# Mutating an antibody Fv against archaeal ribosomal protein eS27

Target, small ribosomal subunit protein eS27 from a Nitrososphaeria archaeon: MAKKEKILLPKPKSAFYLVECPNCKIQKIVFSHSTINVKCPSCSSILCESTGGKAIIKGNIVRRLDQV

Starting Fv: VH: QVQLQESGPGLVKPSETLSLTCTVSGGSISSGISSWGWIRQPPGKGLEWIGSILNLEIPDYNPSLKSRVTISVDTSKNQFSLKMNSMTAADTAVYYCARGGSDYDYDSGYLLPNLFDYWGQGTLVTVSS VL: QSALTQPPSVSGAPGQRVAISCTGSSANIGPSGYVHWYQQLPRTAPKLLIYGNNKRPSGVPDRFSGSQSGTSASLVITGLQPEDEADYFCQSDYHYPSGTVFGTGTKVTVL

Folding the sequences together gives this model.
Amino acid sequence: MAKKEKILLPKPKSAFYLVECPNCKIQKIVFSHSTINVKCPSCSSILCESTGGKAIIKGNIVRRLDQV
Amino acid sequence: QVQLQESGPGLVKPSETLSLTCTVSGGSISSGISSWGWIRQPPGKGLEWIGSILNLEIPDYNPSLKSRVTISVDTSKNQFSLKMNSMTAADTAVYYCARGGSDYDYDSGYLLPNLFDYWGQGTLVTVSS
Amino acid sequence: QSALTQPPSVSGAPGQRVAISCTGSSANIGPSGYVHWYQQLPRTAPKLLIYGNNKRPSGVPDRFSGSQSGTSASLVITGLQPEDEADYFCQSDYHYPSGTVFGTGTKVTVL
């Protein structure tokens, strides 16, 4: 399956969050099961930590984007 | 596949409000997490992002235009729209609507909401007396 | 608000390699930011060419490649073809609010 095709993830087990950086307050969309540690692109503050399953969100969750 | 079509007046008088509508076909604007955007291009010049609306609820605007721009959505018509107040000759441009893709990027762990993978054909708006 | 900086034009003969730079700052192309590239053929709408720094959508030839380093990105066209004569724009896709900025554009001329 080509990586460039659109992939829809199962909603009951995962979510997309709008997360505010704890340091500079910019916002990024972060996946609940990120496979990498996600850093703020401006200041490098940790936004989430990968665990091999559900990630640990370190920033402020502003909104969950995949709820009705 | 998703297709976008701009509609609206081609001529606007100075100080008046521009109103453009983008009609989406081949898919629902309510499906998935997507961003819906407006981009303009003055004749012979580059692209300028005007704004986008994420997930039909979170608008984001170019700071230089924010005070006079509104993007809205009509899900019953599968449309999204641009209003831009106080038009001047400097606003003469081709106006494009576009879909921001919502593909998850496994490498980054980010959603790329302003990945504009589908564009309308564009509509020329001239601001003239 | 500031556009990403690109050279106004580059040129090459058929079969040659050309590179287009896209220069920003930590505020738009930072170390973890993402850059997309668009091709605009004359009198047409832009078309997505490269996304997420280095990924090609289906149907884009592998002679187009992208990269990102620091606060800059690069689009490389190898084996330049006459149909590659177009305008090319980079775009940052970085954060909310106001994280989307286009580059100034580069005209590629095939000699």

The site spanned strand residues Phe16, Leu18, Lys25 to Phe31 and Arg63, plus loop residues including Val38 to Ser42 and Leu65. Numbering runs sequentially along each chain; antibody residues are tagged VH or VL, and untagged ones are the target's.

Structures and effects on binding were all computed, never measured. Each mutant was compared with the parent, meaning the best design so far. The starting Fv could not be placed reliably on eS27.

## VH p.Ile58His / VL p.Tyr96Asp

Neither the CDR-H2 isoleucine nor the CDR-L3 tyrosine had assignable contacts. According to the structural model, these polar replacements decreased binding. No dependable complex emerged to explain why.

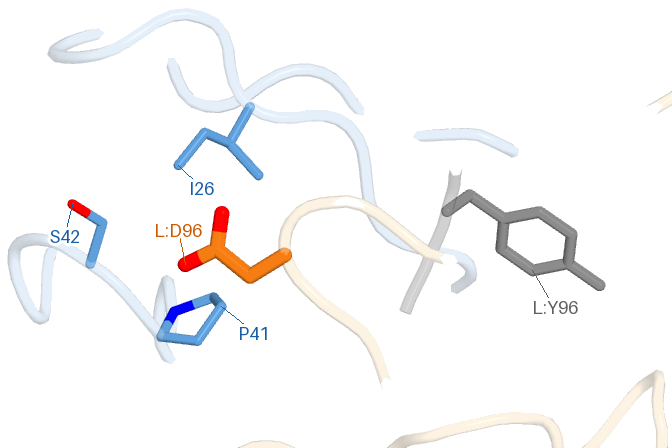
VL p.Tyr96Asp near Ile26, Pro41 and Ser42, with the old side chain gray, the new orange and the target blue. Here and below, any dashes link polar atoms that lie close in one sampled model; the text goes by what most predictions agree on, which may be fewer bonds.

## VH p.Gly109Arg / VL p.Asp93Asn

The original CDR-H3 and CDR-L3 residues had unknown partners. Following these mutations, the Fv was predicted to bind more weakly. Its placement stayed uncertain; added positive charge may have suited this lysine-rich target poorly.

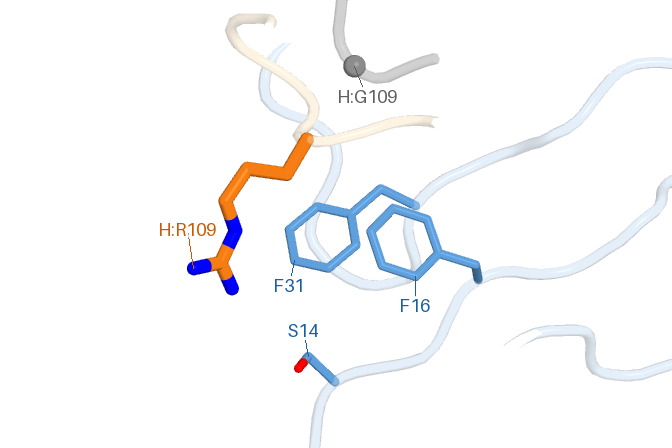
VH p.Gly109Arg with Ser14, Phe16 and Phe31.

## VL p.Ser32Ala/p.Pro57Leu

These mutations removed a CDR-L1 hydroxyl and a CDR-L2 proline, neither with established contacts. The computed result was parity with the parent, again without a trustworthy orientation.

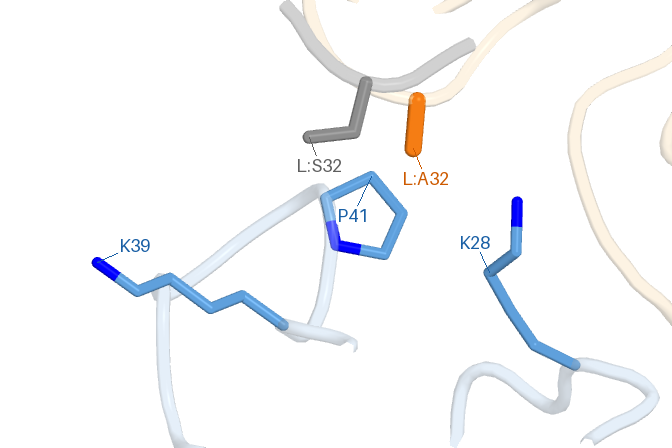
VL p.Ser32Ala with Lys28, Lys39 and Pro41.

## VH p.Glu57Ser / VL p.Ser26Asp

CDR-H2 lost a carboxylate and CDR-L1 gained one, at positions with undefined contacts. In the model, this left binding essentially unaffected and the complex unresolved.

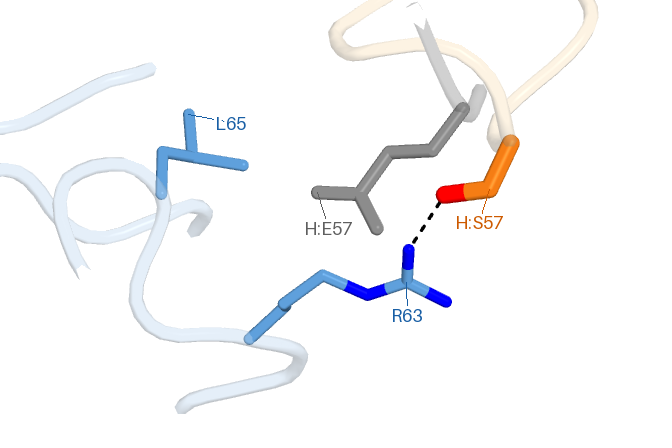
VH p.Glu57Ser with Arg63 and Leu65.

## VL p.Tyr51Met/p.Tyr96Lys

Two tyrosines without known partners, one framework and one CDR-L3, became flexible side chains. The mutant was expected to bind about as strongly as before, and its position remained unclear.

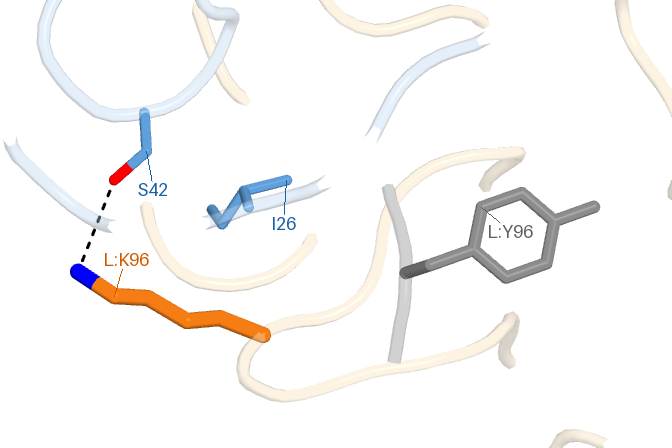
VL p.Tyr96Lys with Ile26 and Ser42.

## VL p.Ser32Gly/p.Tyr94Asp

CDR-L1 lost a side chain and CDR-L3 traded a ring for an acid; the original contacts were undetermined. Predicted binding was level with the parent's, with no settled interface.

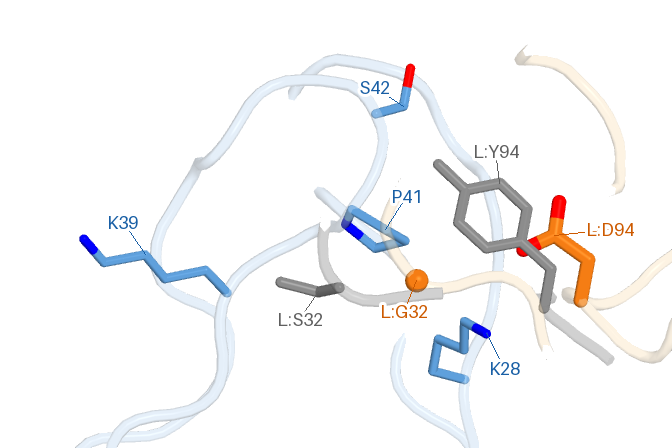
VL p.Ser32Gly/p.Tyr94Asp with Lys28, Lys39, Pro41 and Ser42.

## VH p.Ile33Pro / VL p.Pro31Ser

A proline entered CDR-H1 and another left CDR-L1, where contacts were likewise unknown. The model indicated decreased binding. Altered loop shapes might have contributed, but no reliable structure supported that.

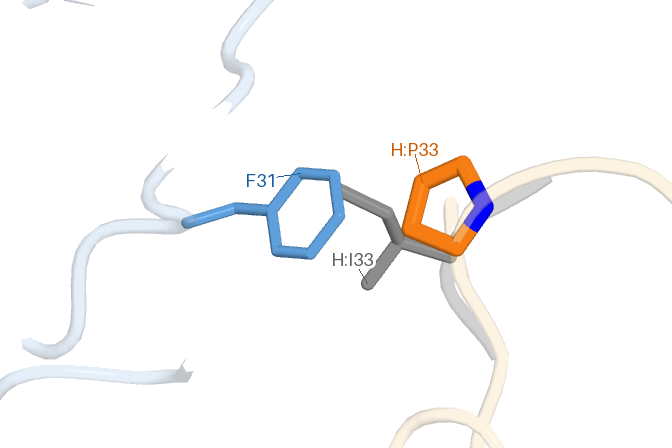
VH p.Ile33Pro with Phe31.

## VH p.Asp103Asn / VL p.Tyr94Ser

CDR-H3 gave up a charge and CDR-L3 a ring, neither with identified partners. Afterwards, the Fv was predicted to bind much as before, still lacking a credible binding mode.

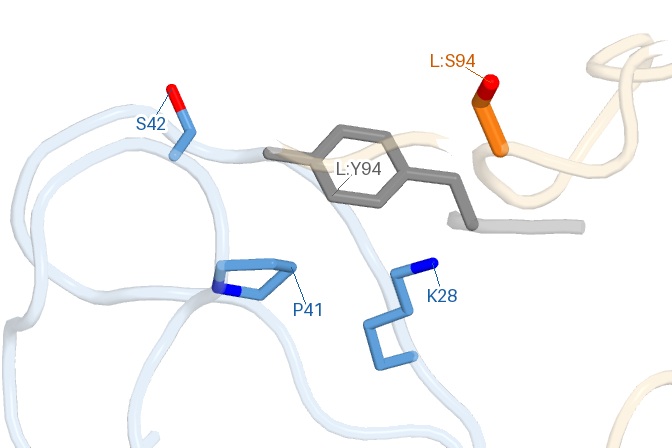
VL p.Tyr94Ser with Lys28, Pro41 and Ser42.

## VH p.Ile58Trp / VL p.Tyr94Met

CDR-H2 gained bulk and CDR-L3 lost its position-94 ring, with the old contacts unassignable. The computed result was a loss, without a dependable complex. Both mutants replacing VH Ile58 fell behind, suggesting a preference for isoleucine, though each carried a second mutation.

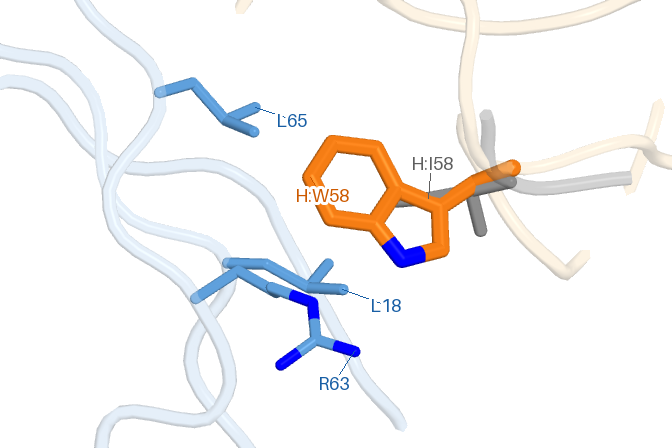
VH p.Ile58Trp with Leu18, Arg63 and Leu65.

## VH p.Glu57Trp/p.Pro113Ile

The CDR-H2 glutamate and CDR-H3 proline had no defined partners. According to the model, replacing them greatly increased binding, and this mutant became the parent.

A well-defined complex appeared, with VH Trp57 lying against Arg63 and VH Ile113 against Ile29. Isoleucine may have supplied useful hydrophobic contact while lifting proline's backbone constraint, but the mutations' contributions could not be separated.

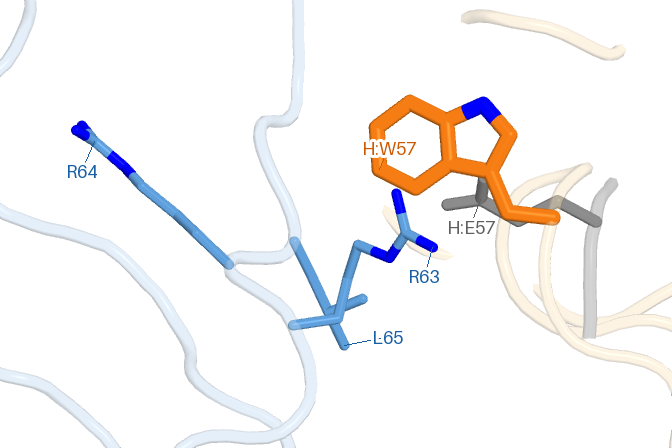
VH p.Glu57Trp with Arg63, Arg64 and Leu65.

## VH p.Tyr104Gln/p.Leu111Tyr

In CDR-H3, VH Tyr104 had rested on Phe16 and Phe31. VH Leu111 had contacted Phe16 and Ile29, also hydrogen-bonding to Ile29 backbone to backbone. Following the mutations, predicted binding was far weaker.

The complex became uncertain again. Glutamine probably covered the phenylalanines poorly, while tyrosine may have been too bulky for leucine's place; either could have been responsible.

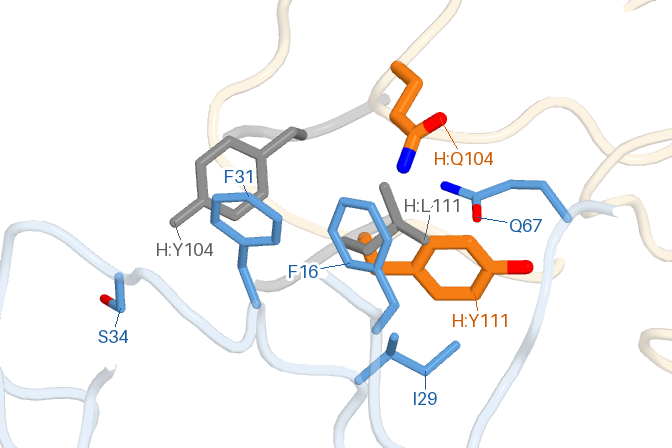
VH p.Tyr104Gln/p.Leu111Tyr with Phe16, Ile29 and Phe31.

## VH p.Trp57Glu / VL p.Tyr96Asn

VH Trp57 had leaned on Arg63, while VL Tyr96 had contacted Gln27 and shared a backbone hydrogen bond with it. The computed result was a gain, and both mutations were kept.

The restored VH Glu57 formed a salt bridge with Arg63, VL Asn96 met Ile26, and VH Asn55 reached Leu65. Meanwhile, VL Tyr94 lost a backbone hydrogen bond with Lys28, and VL His95 loosened from Ile26. Charge pairing plausibly helped. Tryptophan was evidently dispensable here, hinting that VH Ile113 mattered in the earlier jump.

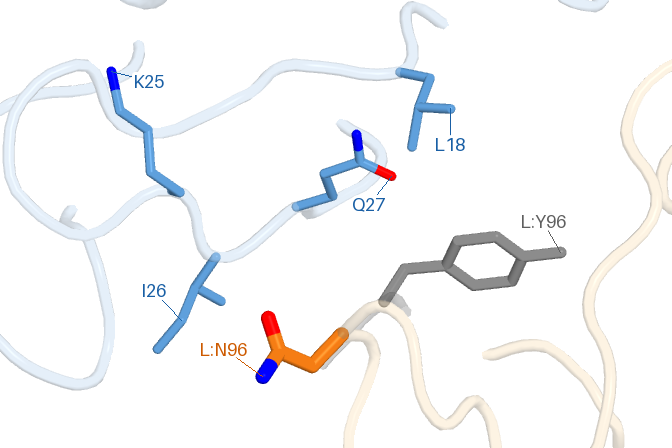
VL p.Tyr96Asn with Leu18, Lys25, Ile26 and Gln27.

## VL p.His95Leu/p.Ser98Phe

In CDR-L3, VL His95 had only grazed Ile26 and Lys28, and VL Ser98 had lacked a consistent partner. In the model, these mutations left binding about unchanged, so the parent stayed.

VL Leu95 settled against Ile26 and VL Phe98 against Leu18. Why these hydrophobic contacts brought no benefit was unclear.

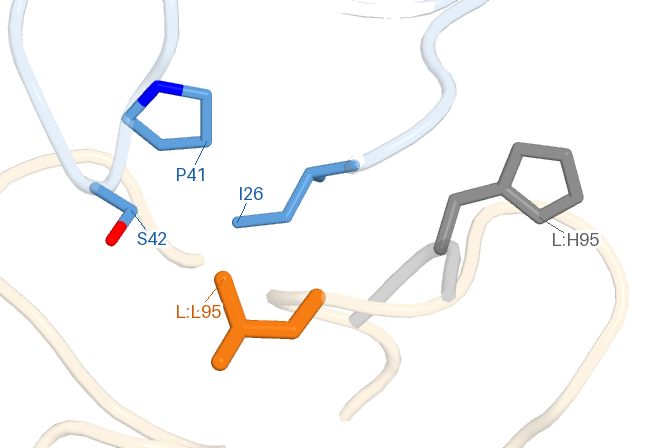
VL p.His95Leu with Ile26, Pro41 and Ser42.

## VH p.Leu54Gln / VL p.Asn96Arg

VH Leu54 in CDR-H2 had brushed Ile29 and Leu65, and VL Asn96 had contacted Ile26. Following the mutations, the Fv was predicted to bind far more weakly.

No reliable placement survived. Glutamine put a polar group beside hydrophobic residues, and arginine may have crowded the interface. Lysine at VL position 96 had featured in a neutral mutant, but before any complex was defined, so the blame remained open.

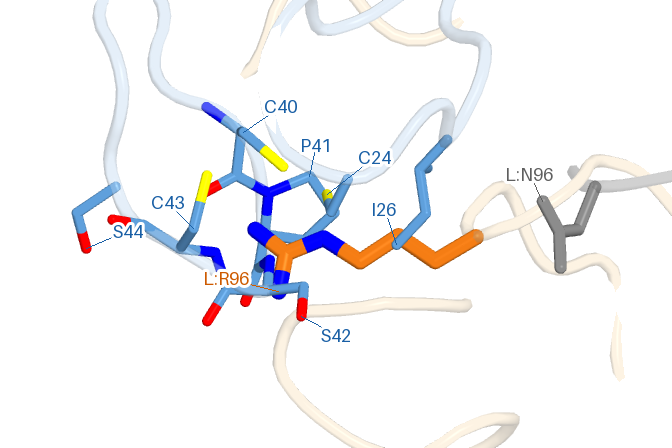
VL p.Asn96Arg with Ile26, Pro41, Ser42 and neighboring cysteines.

## VL p.Tyr34His/p.His95Leu

VL Tyr34 in CDR-L1 had made no lasting target contact, and VL His95 had skimmed Ile26 and Lys28. Computed binding showed a gain over the parent, and both mutations were kept.

VL Leu95 now lay against Gln27 and Ile29, while VL His34 still had no stable partner. VL Ser26 and VL Asp93 gained backbone hydrogen bonds with Ser42 and Lys28 respectively, and VH Glu57 added packing against Arg63. Since leucine brought no gain alongside VL Phe98, context apparently mattered: VL His34 may have helped indirectly, or the phenylalanine may have masked a benefit.

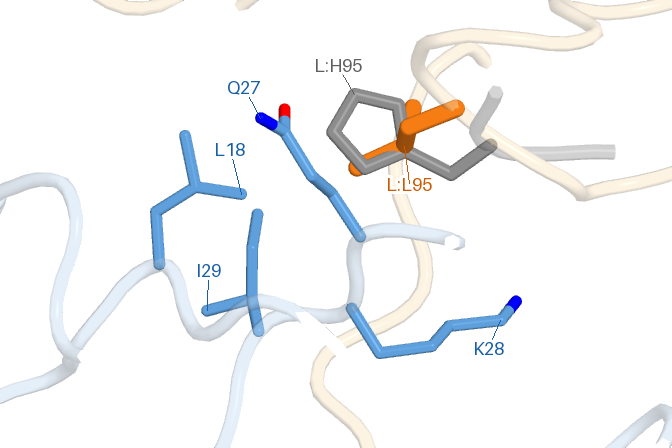
VL p.His95Leu with Leu18, Gln27, Lys28 and Ile29.

## The resulting Fv and the target's preferences

The best design carried VH p.Pro113Ile and VL p.Tyr34His/p.His95Leu/p.Tyr96Asn. It had a confidently modelled interface and far better predicted binding than the start.

Final sequence: VH: QVQLQESGPGLVKPSETLSLTCTVSGGSISSGISSWGWIRQPPGKGLEWIGSILNLEIPDYNPSLKSRVTISVDTSKNQFSLKMNSMTAADTAVYYCARGGSDYDYDSGYLLINLFDYWGQGTLVTVSS VL: QSALTQPPSVSGAPGQRVAISCTGSSANIGPSGHVHWYQQLPRTAPKLLIYGNNKRPSGVPDRFSGSQSGTSASLVITGLQPEDEADYFCQSDYLNPSGTVFGTGTKVTVL

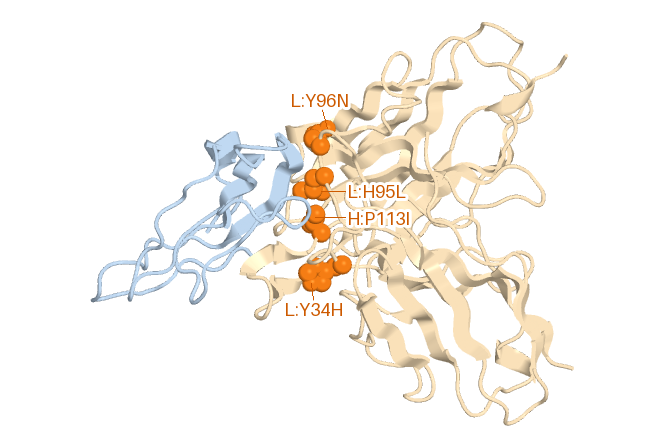
The final complex, with the target pale blue, the Fv pale orange and mutated side chains as orange spheres.

The predictions favored hydrophobic cover for the target's strands: aliphatic VH Leu54, VH Leu111, VH Ile113 and VL Leu95 around Ile29, aromatic VH Tyr104 over Phe16 and Phe31, VH Ile33 on Phe16 and Leu65, and VH Ile58 on Leu18. VH Tyr110 and VL Tyr94 supplied rings against Pro41.

Around that core, the model favored acids facing basic residues, with VH Glu57 at Arg63 and VL Asp93 at Lys28. VH Leu111 and the compact VL Asn96 paired their backbones with Ile29 and Gln27.

The predictions argued against polar or bulkier replacements in the hydrophobic core, and against arginine at VH position 109 or VL position 96. Because every mutation was tested with a partner, these position-specific preferences remain inferences.